Mutating a nanobody against a Bacillaceae helix-turn-helix protein

The site on this helix-turn-helix protein from Bacillaceae posed a mixed chemical problem. Its helices and connecting loops presented acidic, basic and hydrophobic side chains alongside exposed backbone groups. A binder had to cover the nonpolar patches while finding partners for the polar atoms it buried.

Target sequence: MTNRQLKLLRMYSGLTQREFAELIGVAPSTVAKIEAGFTYVTDATKAKILRKFDLTCPEFTYFCIQMDTERIMANDN

Starting nanobody (VHH): DVQLQESGGGLVQAGGSLRLSCAASGSLLSMYAVGWWRQAPGKEREFVARITDKGSIHLADSVKGRFTISIDSAENTLALQMNRLKPEDTAVYYCFASGRRTYWGQGTQVTVSS

Here is the predicted structure of the unmutated complex.
């Protein structure tokens, strides 16, 4: 699971970094550092996410593709 | 397995009001968060408002003081009261319910004319 995928999952869920962190059981600073690129999604963090979210649904995959397409077209860095 | 259906969109003059409703086939109170996003043509989806399972409400800065979000648990519906509408509020409004999966409605068009 990439840092970008974690950010998109959080945004897709409509949760702030703090709310998302509290839900999955990590420190808010862990989510903030991952989204800022200062650390990566560890296997332990991925396991905590999978306890709360079903990532097998194609709707999330489609959302990720759309968000990445819109970012490229907007010349987002 | 949760289905969401928006209603209440339409054409309204600037300064007017609309009330959007979102009917759900499953319990909204069992979700982590329920709320609204909107998308104007050629723009990214933009967060509007949501309410969490703990009752915490968050509104986008652009709609604070004008929009109110609520749940009617008896009817299992999510509502968005939109007051003092501006042309900038013109968009398709999507209901969402976030649990283990996130569910989206098909959207309802809101058009605000000057």

All structures and binding outcomes here were computational estimates, and none was measured. Residues are numbered sequentially along each chain, without an antibody numbering scheme. Each mutant was built on and compared with the template, the best design up to that point. Mutations always refer to the nanobody.

Mutant 1. Y32→N + R101→Q ranked lower than the starting template. In CDR1, Y32 had lain against target L23 and F53 and hydrogen-bonded to the backbone of target K52. In CDR3, R101 had touched target C57 and formed a salt bridge with D54. Asparagine lacks the ring and glutamine the charge, so either loss could have mattered. The mutant could not be placed reliably, leaving its contacts unknown.

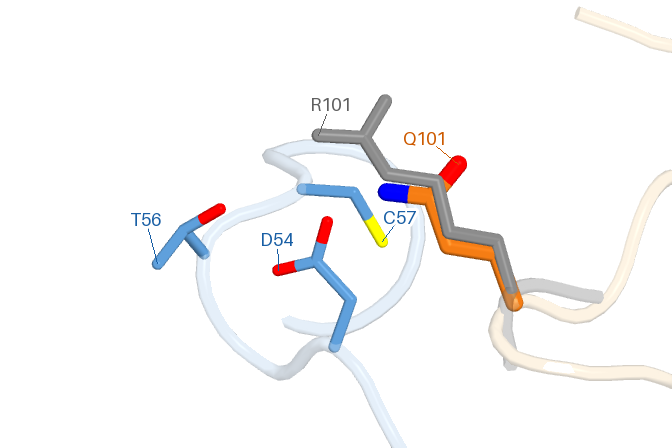
R101→Q is overlaid on the template pose near target D54, T56 and C57, with the old side chain gray, the new one orange and target residues blue. These views use one predicted model apiece and draw its polar contacts as dashes; the text follows the consensus of the predictions, so the two can differ.

Mutant 2. S98→R + T102→D was predicted to impair binding. Both positions lie in CDR3: S98 had nestled against target S13 and hydrogen-bonded to its backbone, while T102 had rested on target Y12 and bonded to it through its own main chain. No dependable complex emerged. Arginine may have crowded the serine's place, and aspartate is a poor partner for an aromatic face.

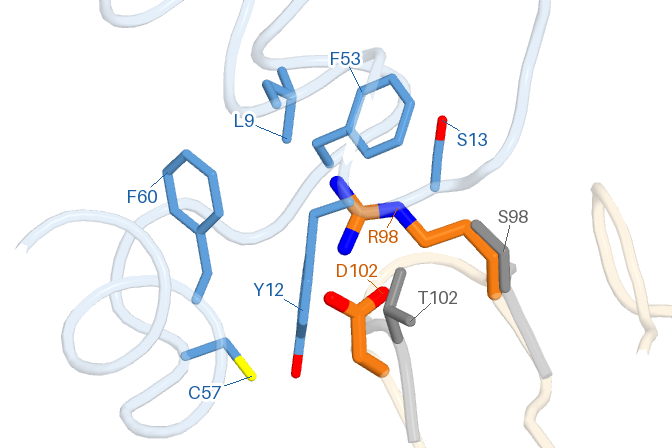
S98→R + T102→D is shown with target Y12, S13 and F53.

Mutant 3. S98→R + T102→S was computed to be unfavorable, with an uncertain binding geometry. Serine at 102 kept threonine's hydroxyl and shed only a methyl group beside target Y12. That this milder partner gave no rescue cast suspicion on the bulky R98, although neither mutation was tested alone.

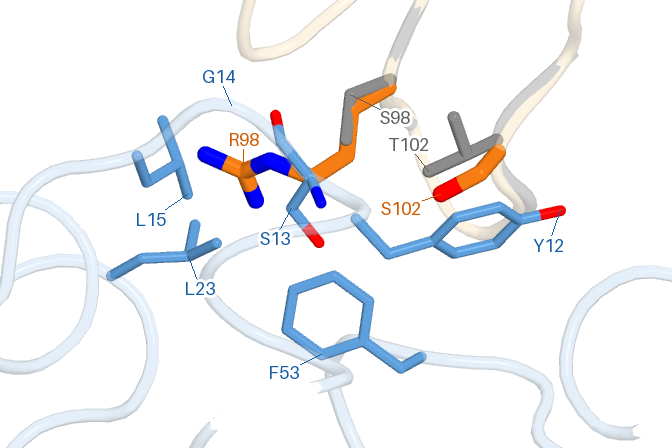
S98→R + T102→S is overlaid on the template pose near target Y12, S13 and G14.

Mutant 4. S98→I + R100→S ranked lower. R100, in CDR3, had lain along target K52, hydrogen-bonded to the backbone of R51 and paired backbone to backbone with D54. Serine probably could not match that reach, and isoleucine at 98 had no hydroxyl to offer target S13. The model did not settle on a pose that could confirm either explanation.

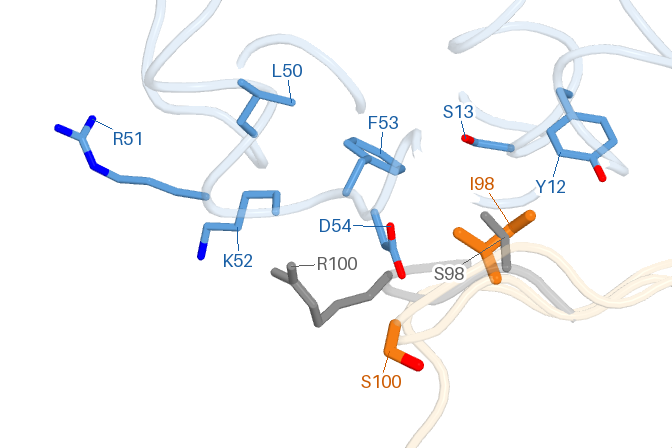
S98→I + R100→S is overlaid on the template pose near target S13, R51, K52 and D54.

Mutant 5. Binding was predicted to be impaired by S98→I + R100→G, and the orientation again remained unresolved. Glycine could in principle keep the main-chain bond to target D54, but it removed the side chain that had met R51 and K52 and may have loosened the loop. Because I98 was present again, the cost at position 100 could not be separated.

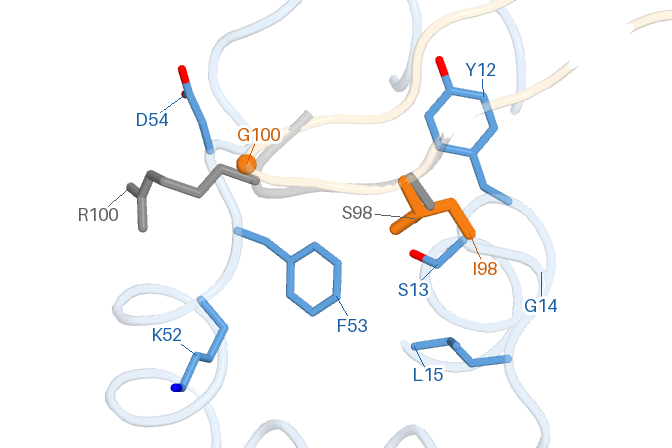
S98→I + R100→G is overlaid on the template pose near target S13, K52 and D54.

Mutant 6. Y32→W + S98→Y was computed to be unfavorable. Tryptophan kept an aromatic surface for target L23 and F53, but changed its shape and lacked the hydroxyl suited to the K52 backbone. Tyrosine at 98 would hold its hydroxyl much farther out than serine had beside target S13. Crowding was plausible, though no trustworthy structure showed it.

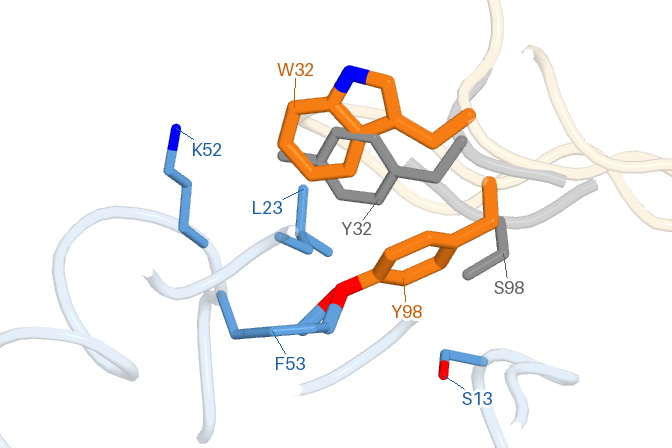
Y32→W + S98→Y is shown with target S13, L23, K52 and F53.

Mutant 7. Y32→F + S98→R ranked below the template and had no well-defined placement. Phenylalanine preserved the ring that had met target L23 and F53, giving up only the ability to hydrogen-bond to K52 through the side chain. With R98 also present, this conservative change could not reveal what the hydroxyl was worth.

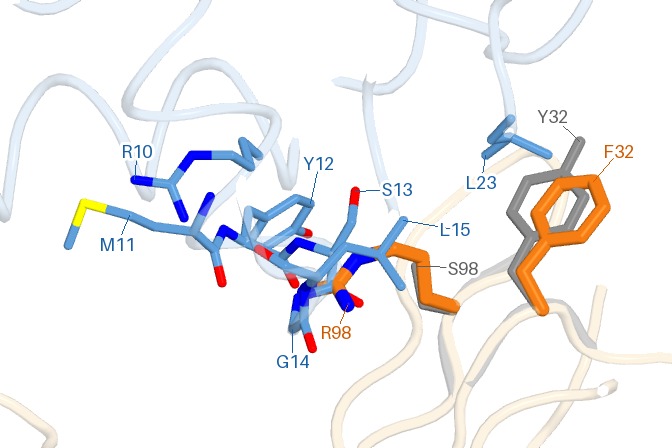
Y32→F + S98→R is overlaid on the template pose near target Y12, S13 and L23.

Mutant 8. Y32→P + T102→L was predicted to impair binding. Proline removed the aromatic contact with target L23 and F53 and may have distorted CDR1. Leucine could in principle suit the ring of target Y12, but the complex was too uncertain to show whether it fitted.

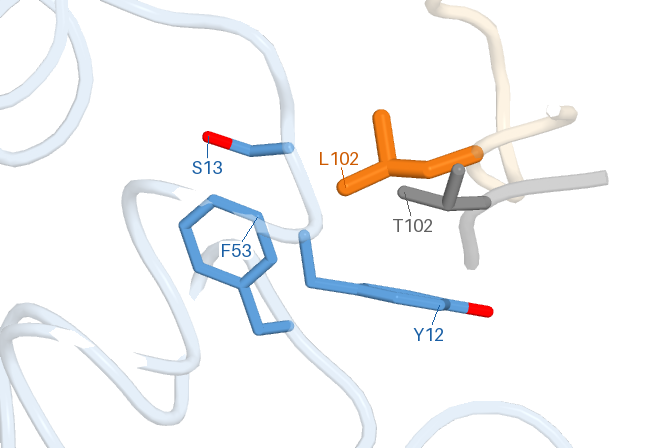
T102→L is shown with target Y12, S13 and F53.

Mutant 9. The calculation for Y32→F + S98→E came out unfavorable, without a credible pose. Besides losing the tyrosine hydroxyl, the nanobody now carried a carboxylate where serine had bonded to the backbone of target S13. Glutamate fared no better in rank against the template than arginine had alongside F32, since both fell below it, suggesting a problem beyond the sign of the charge.

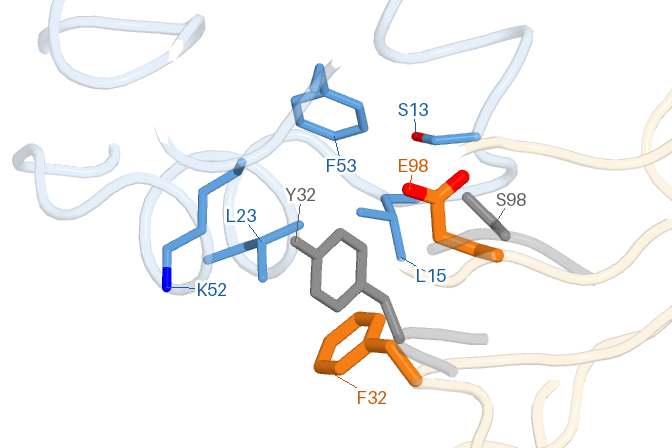
Y32→F + S98→E is shown with target S13, L23, K52 and F53.

Mutant 10. T52→R + S98→D ranked lower. T52, in CDR2, had only grazed target E19, so arginine might have supplied a salt bridge, but no reliable model showed one. Aspartate at 98, though short, is charged and cannot donate a hydrogen bond as serine can, which may have made it unsuitable beside target S13.

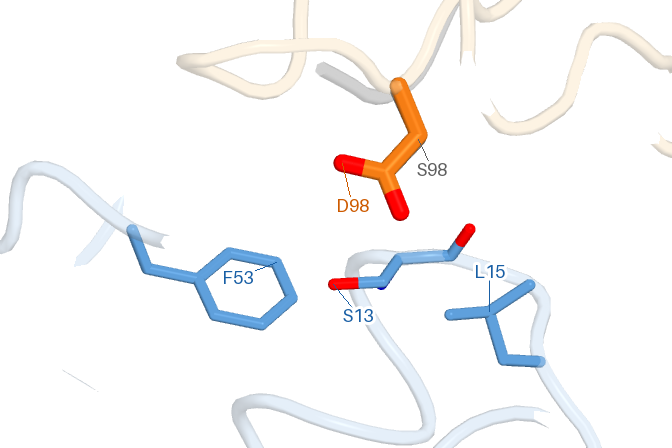
S98→D is overlaid on the template pose near target S13, L15 and F53.

Mutant 11. G99→P + R101→H was computed to be unfavorable, and its docking was ambiguous. G99 had made only marginal contact with target K52 and F53, but proline could have bent CDR3 between the interacting S98 and R100. Histidine, shorter than arginine and mostly neutral, was unlikely to preserve the salt bridge to target D54.

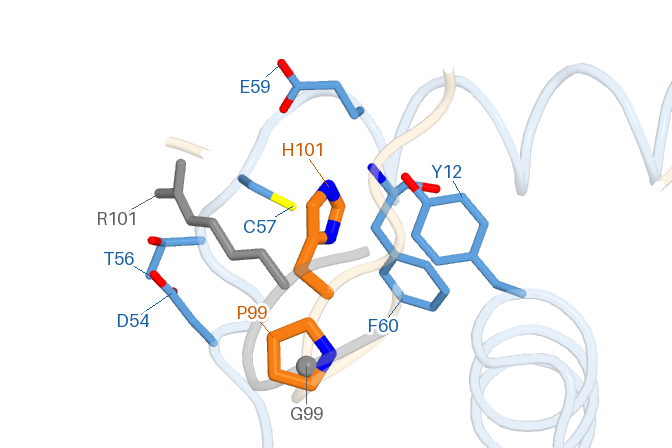
G99→P + R101→H is overlaid on the template pose near target D54, T56 and C57.

Mutant 12. R50→N + G99→S was predicted to improve binding. In CDR2, R50 had formed a salt bridge with target E19; N50 instead hydrogen-bonded to both E19 and the backbone of G14. Nearby, nanobody T52 now packed against target E19, and nanobody H58 against target T16. S99 stayed at the fringe of target K52 and F53. A closer CDR2 fit or a less flexible CDR3 could have explained the gain. Both mutations were carried forward in the new template.

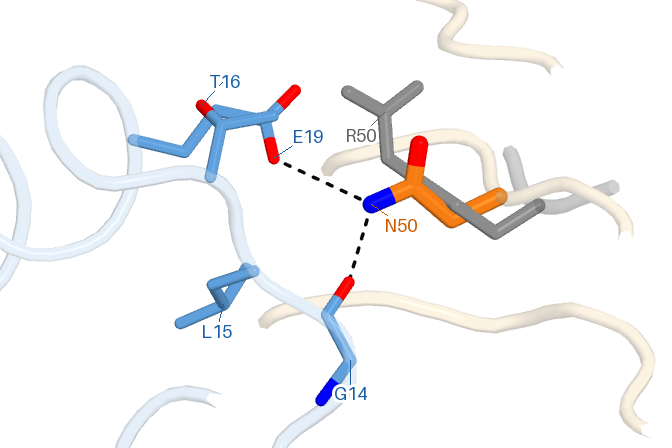
R50→N is shown with target G14, L15, T16 and E19.

Mutant 13. N50→E + H58→N ranked far lower than this template, with no convincing complex. Glutamate replaced the amide that had bonded to target G14 and E19, and probably brought two negative charges together. Asparagine at 58, also in CDR2, removed the ring that had rested on target T16.

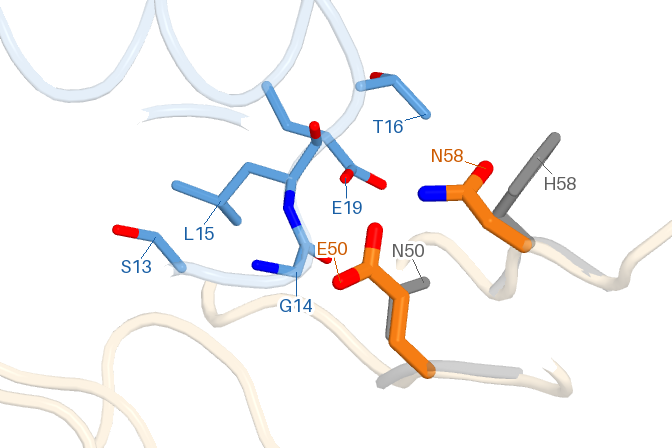
N50→E + H58→N is overlaid on the template pose near target G14, T16 and E19.

Mutant 14. T52→H + S99→W was predicted to impair binding severely. Histidine replaced the compact threonine lying against target E19, and tryptophan replaced a serine that had just brushed target K52 and F53. Either ring may have needed more room than was available, but the mutant's position could not be established.

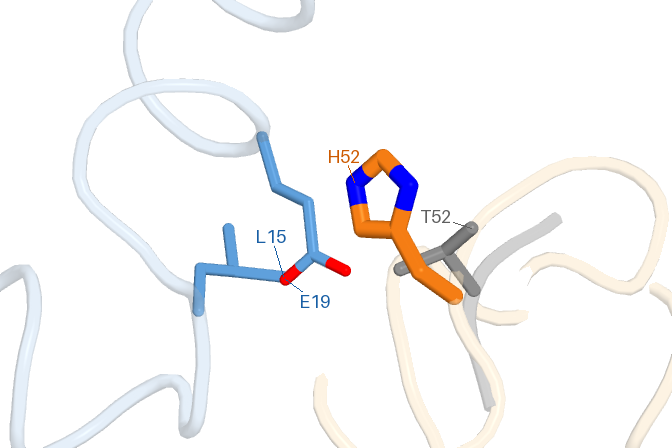
T52→H is shown with target L15 and E19.

Mutant 15. A33→E + S56→D was computed to be strongly unfavorable. A33, in CDR1, had skimmed target S13, G14 and L15, while S56, in CDR2, had lightly touched target E19. No secure pose was found. One carboxylate may have been pressed against an uncharged stretch of the target and the other repelled by E19, so slight contact did not necessarily mean free space.

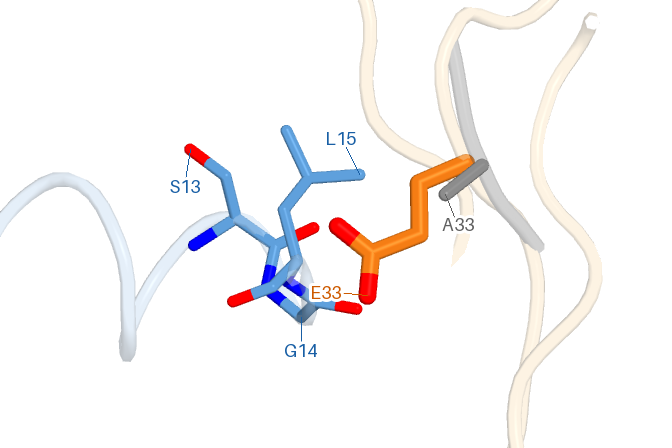
A33→E is overlaid on the template pose near target S13, G14 and L15.

Mutant 16. L29→S + H58→L ranked much lower, and its binding mode was undetermined. L29, in CDR1, had made no consistent contact with the target, whereas H58 had lain against target T16. The contacts did not explain so large a drop, though removing L29 might have disturbed the shape of CDR1.

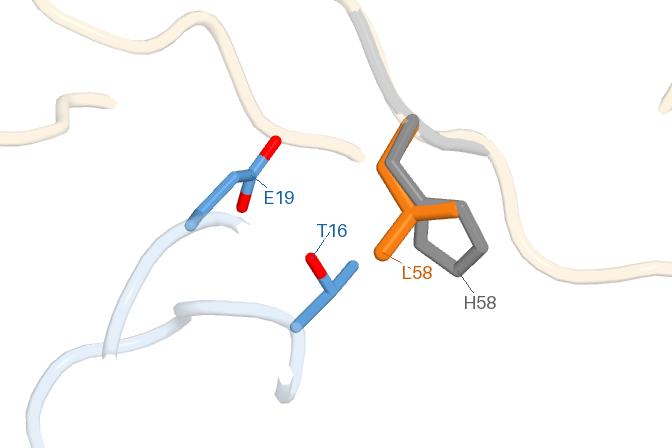
H58→L is overlaid on the template pose near target T16 and E19.

Mutant 17. A large impairment of binding was predicted for Y32→W + R100→T, which yielded no reliable arrangement. In the template, both Y32 and R100 had packed against target K52 and F53, and they had hydrogen-bonded to the backbones of K52 and R51, respectively. Reshaping one and shortening the other probably undermined this shared patch.

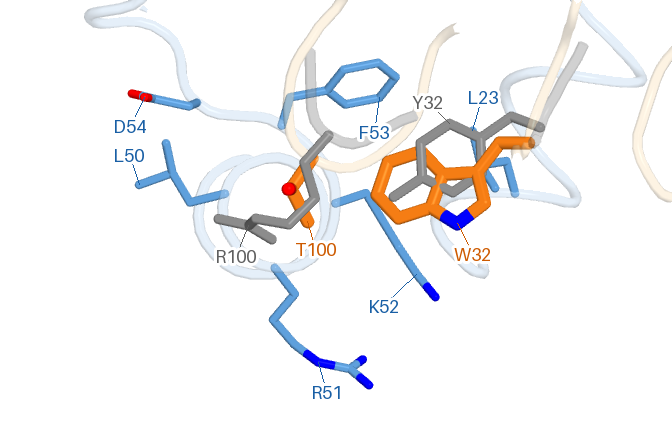
Y32→W + R100→T is shown with target L23, R51, K52, F53 and D54.

Mutant 18. N50→R + H58→L was computed to be strongly favorable and became the template. Like N50, the restored arginine hydrogen-bonded to the backbone of target G14, but it also packed against G14 and regained the salt bridge to E19. L58 only grazed target T16. Nanobody T52 and T102 lost their packing on target E19 and Y12, while framework residues W37, E44 and R45 gained contacts with target Y12, R71 and M67, respectively. The smaller footprint of L58 may have let the nanobody reseat around R50. Leucine had not helped when paired with S29 and N50, so any benefit seemed to depend on context.

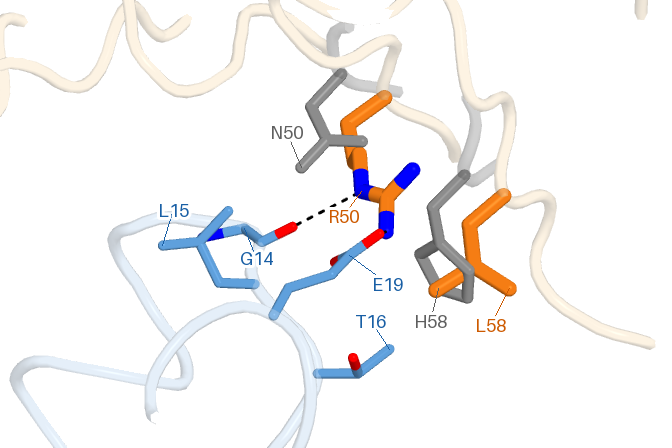
N50→R + H58→L is shown with target G14, L15, T16 and E19.

Mutant 18 was the best design overall. It differed from the start only by H58→L + G99→S and ranked far higher, with a moderately confident predicted interface.

Final nanobody: DVQLQESGGGLVQAGGSLRLSCAASGSLLSMYAVGWWRQAPGKEREFVARITDKGSILLADSVKGRFTISIDSAENTLALQMNRLKPEDTAVYYCFASSRRTYWGQGTQVTVSS

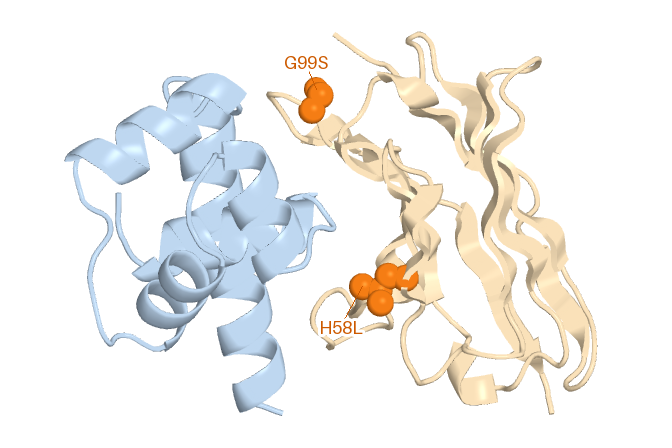
The whole final complex is shown with the target pale blue, the nanobody pale orange and the side chains that differ from the start as orange spheres.

For this target, the predictions favored a tyrosine at nanobody position 32 to cover target L23, K52 and F53, a small hydroxyl-bearing serine at 98 against target S13, and long arginines at 100 and 101 to engage the target from R51 to C57. Arginine at 50, accompanied by L58 and S99, best served target G14 and E19. Around this core, nanobody K54 formed a salt bridge with target E22, F96 covered target S13 and G14, and W37 and W104 met target Y12. The framework also reached target F63, M67, E70 and R71.

The predictions disfavored larger or charged residues at 98, replacement of Y32, R100 or R101, acids near target E19, and proline or tryptophan at 99. Since every mutant carried two mutations, these preferences were inferred from combinations, and none was established for a single position.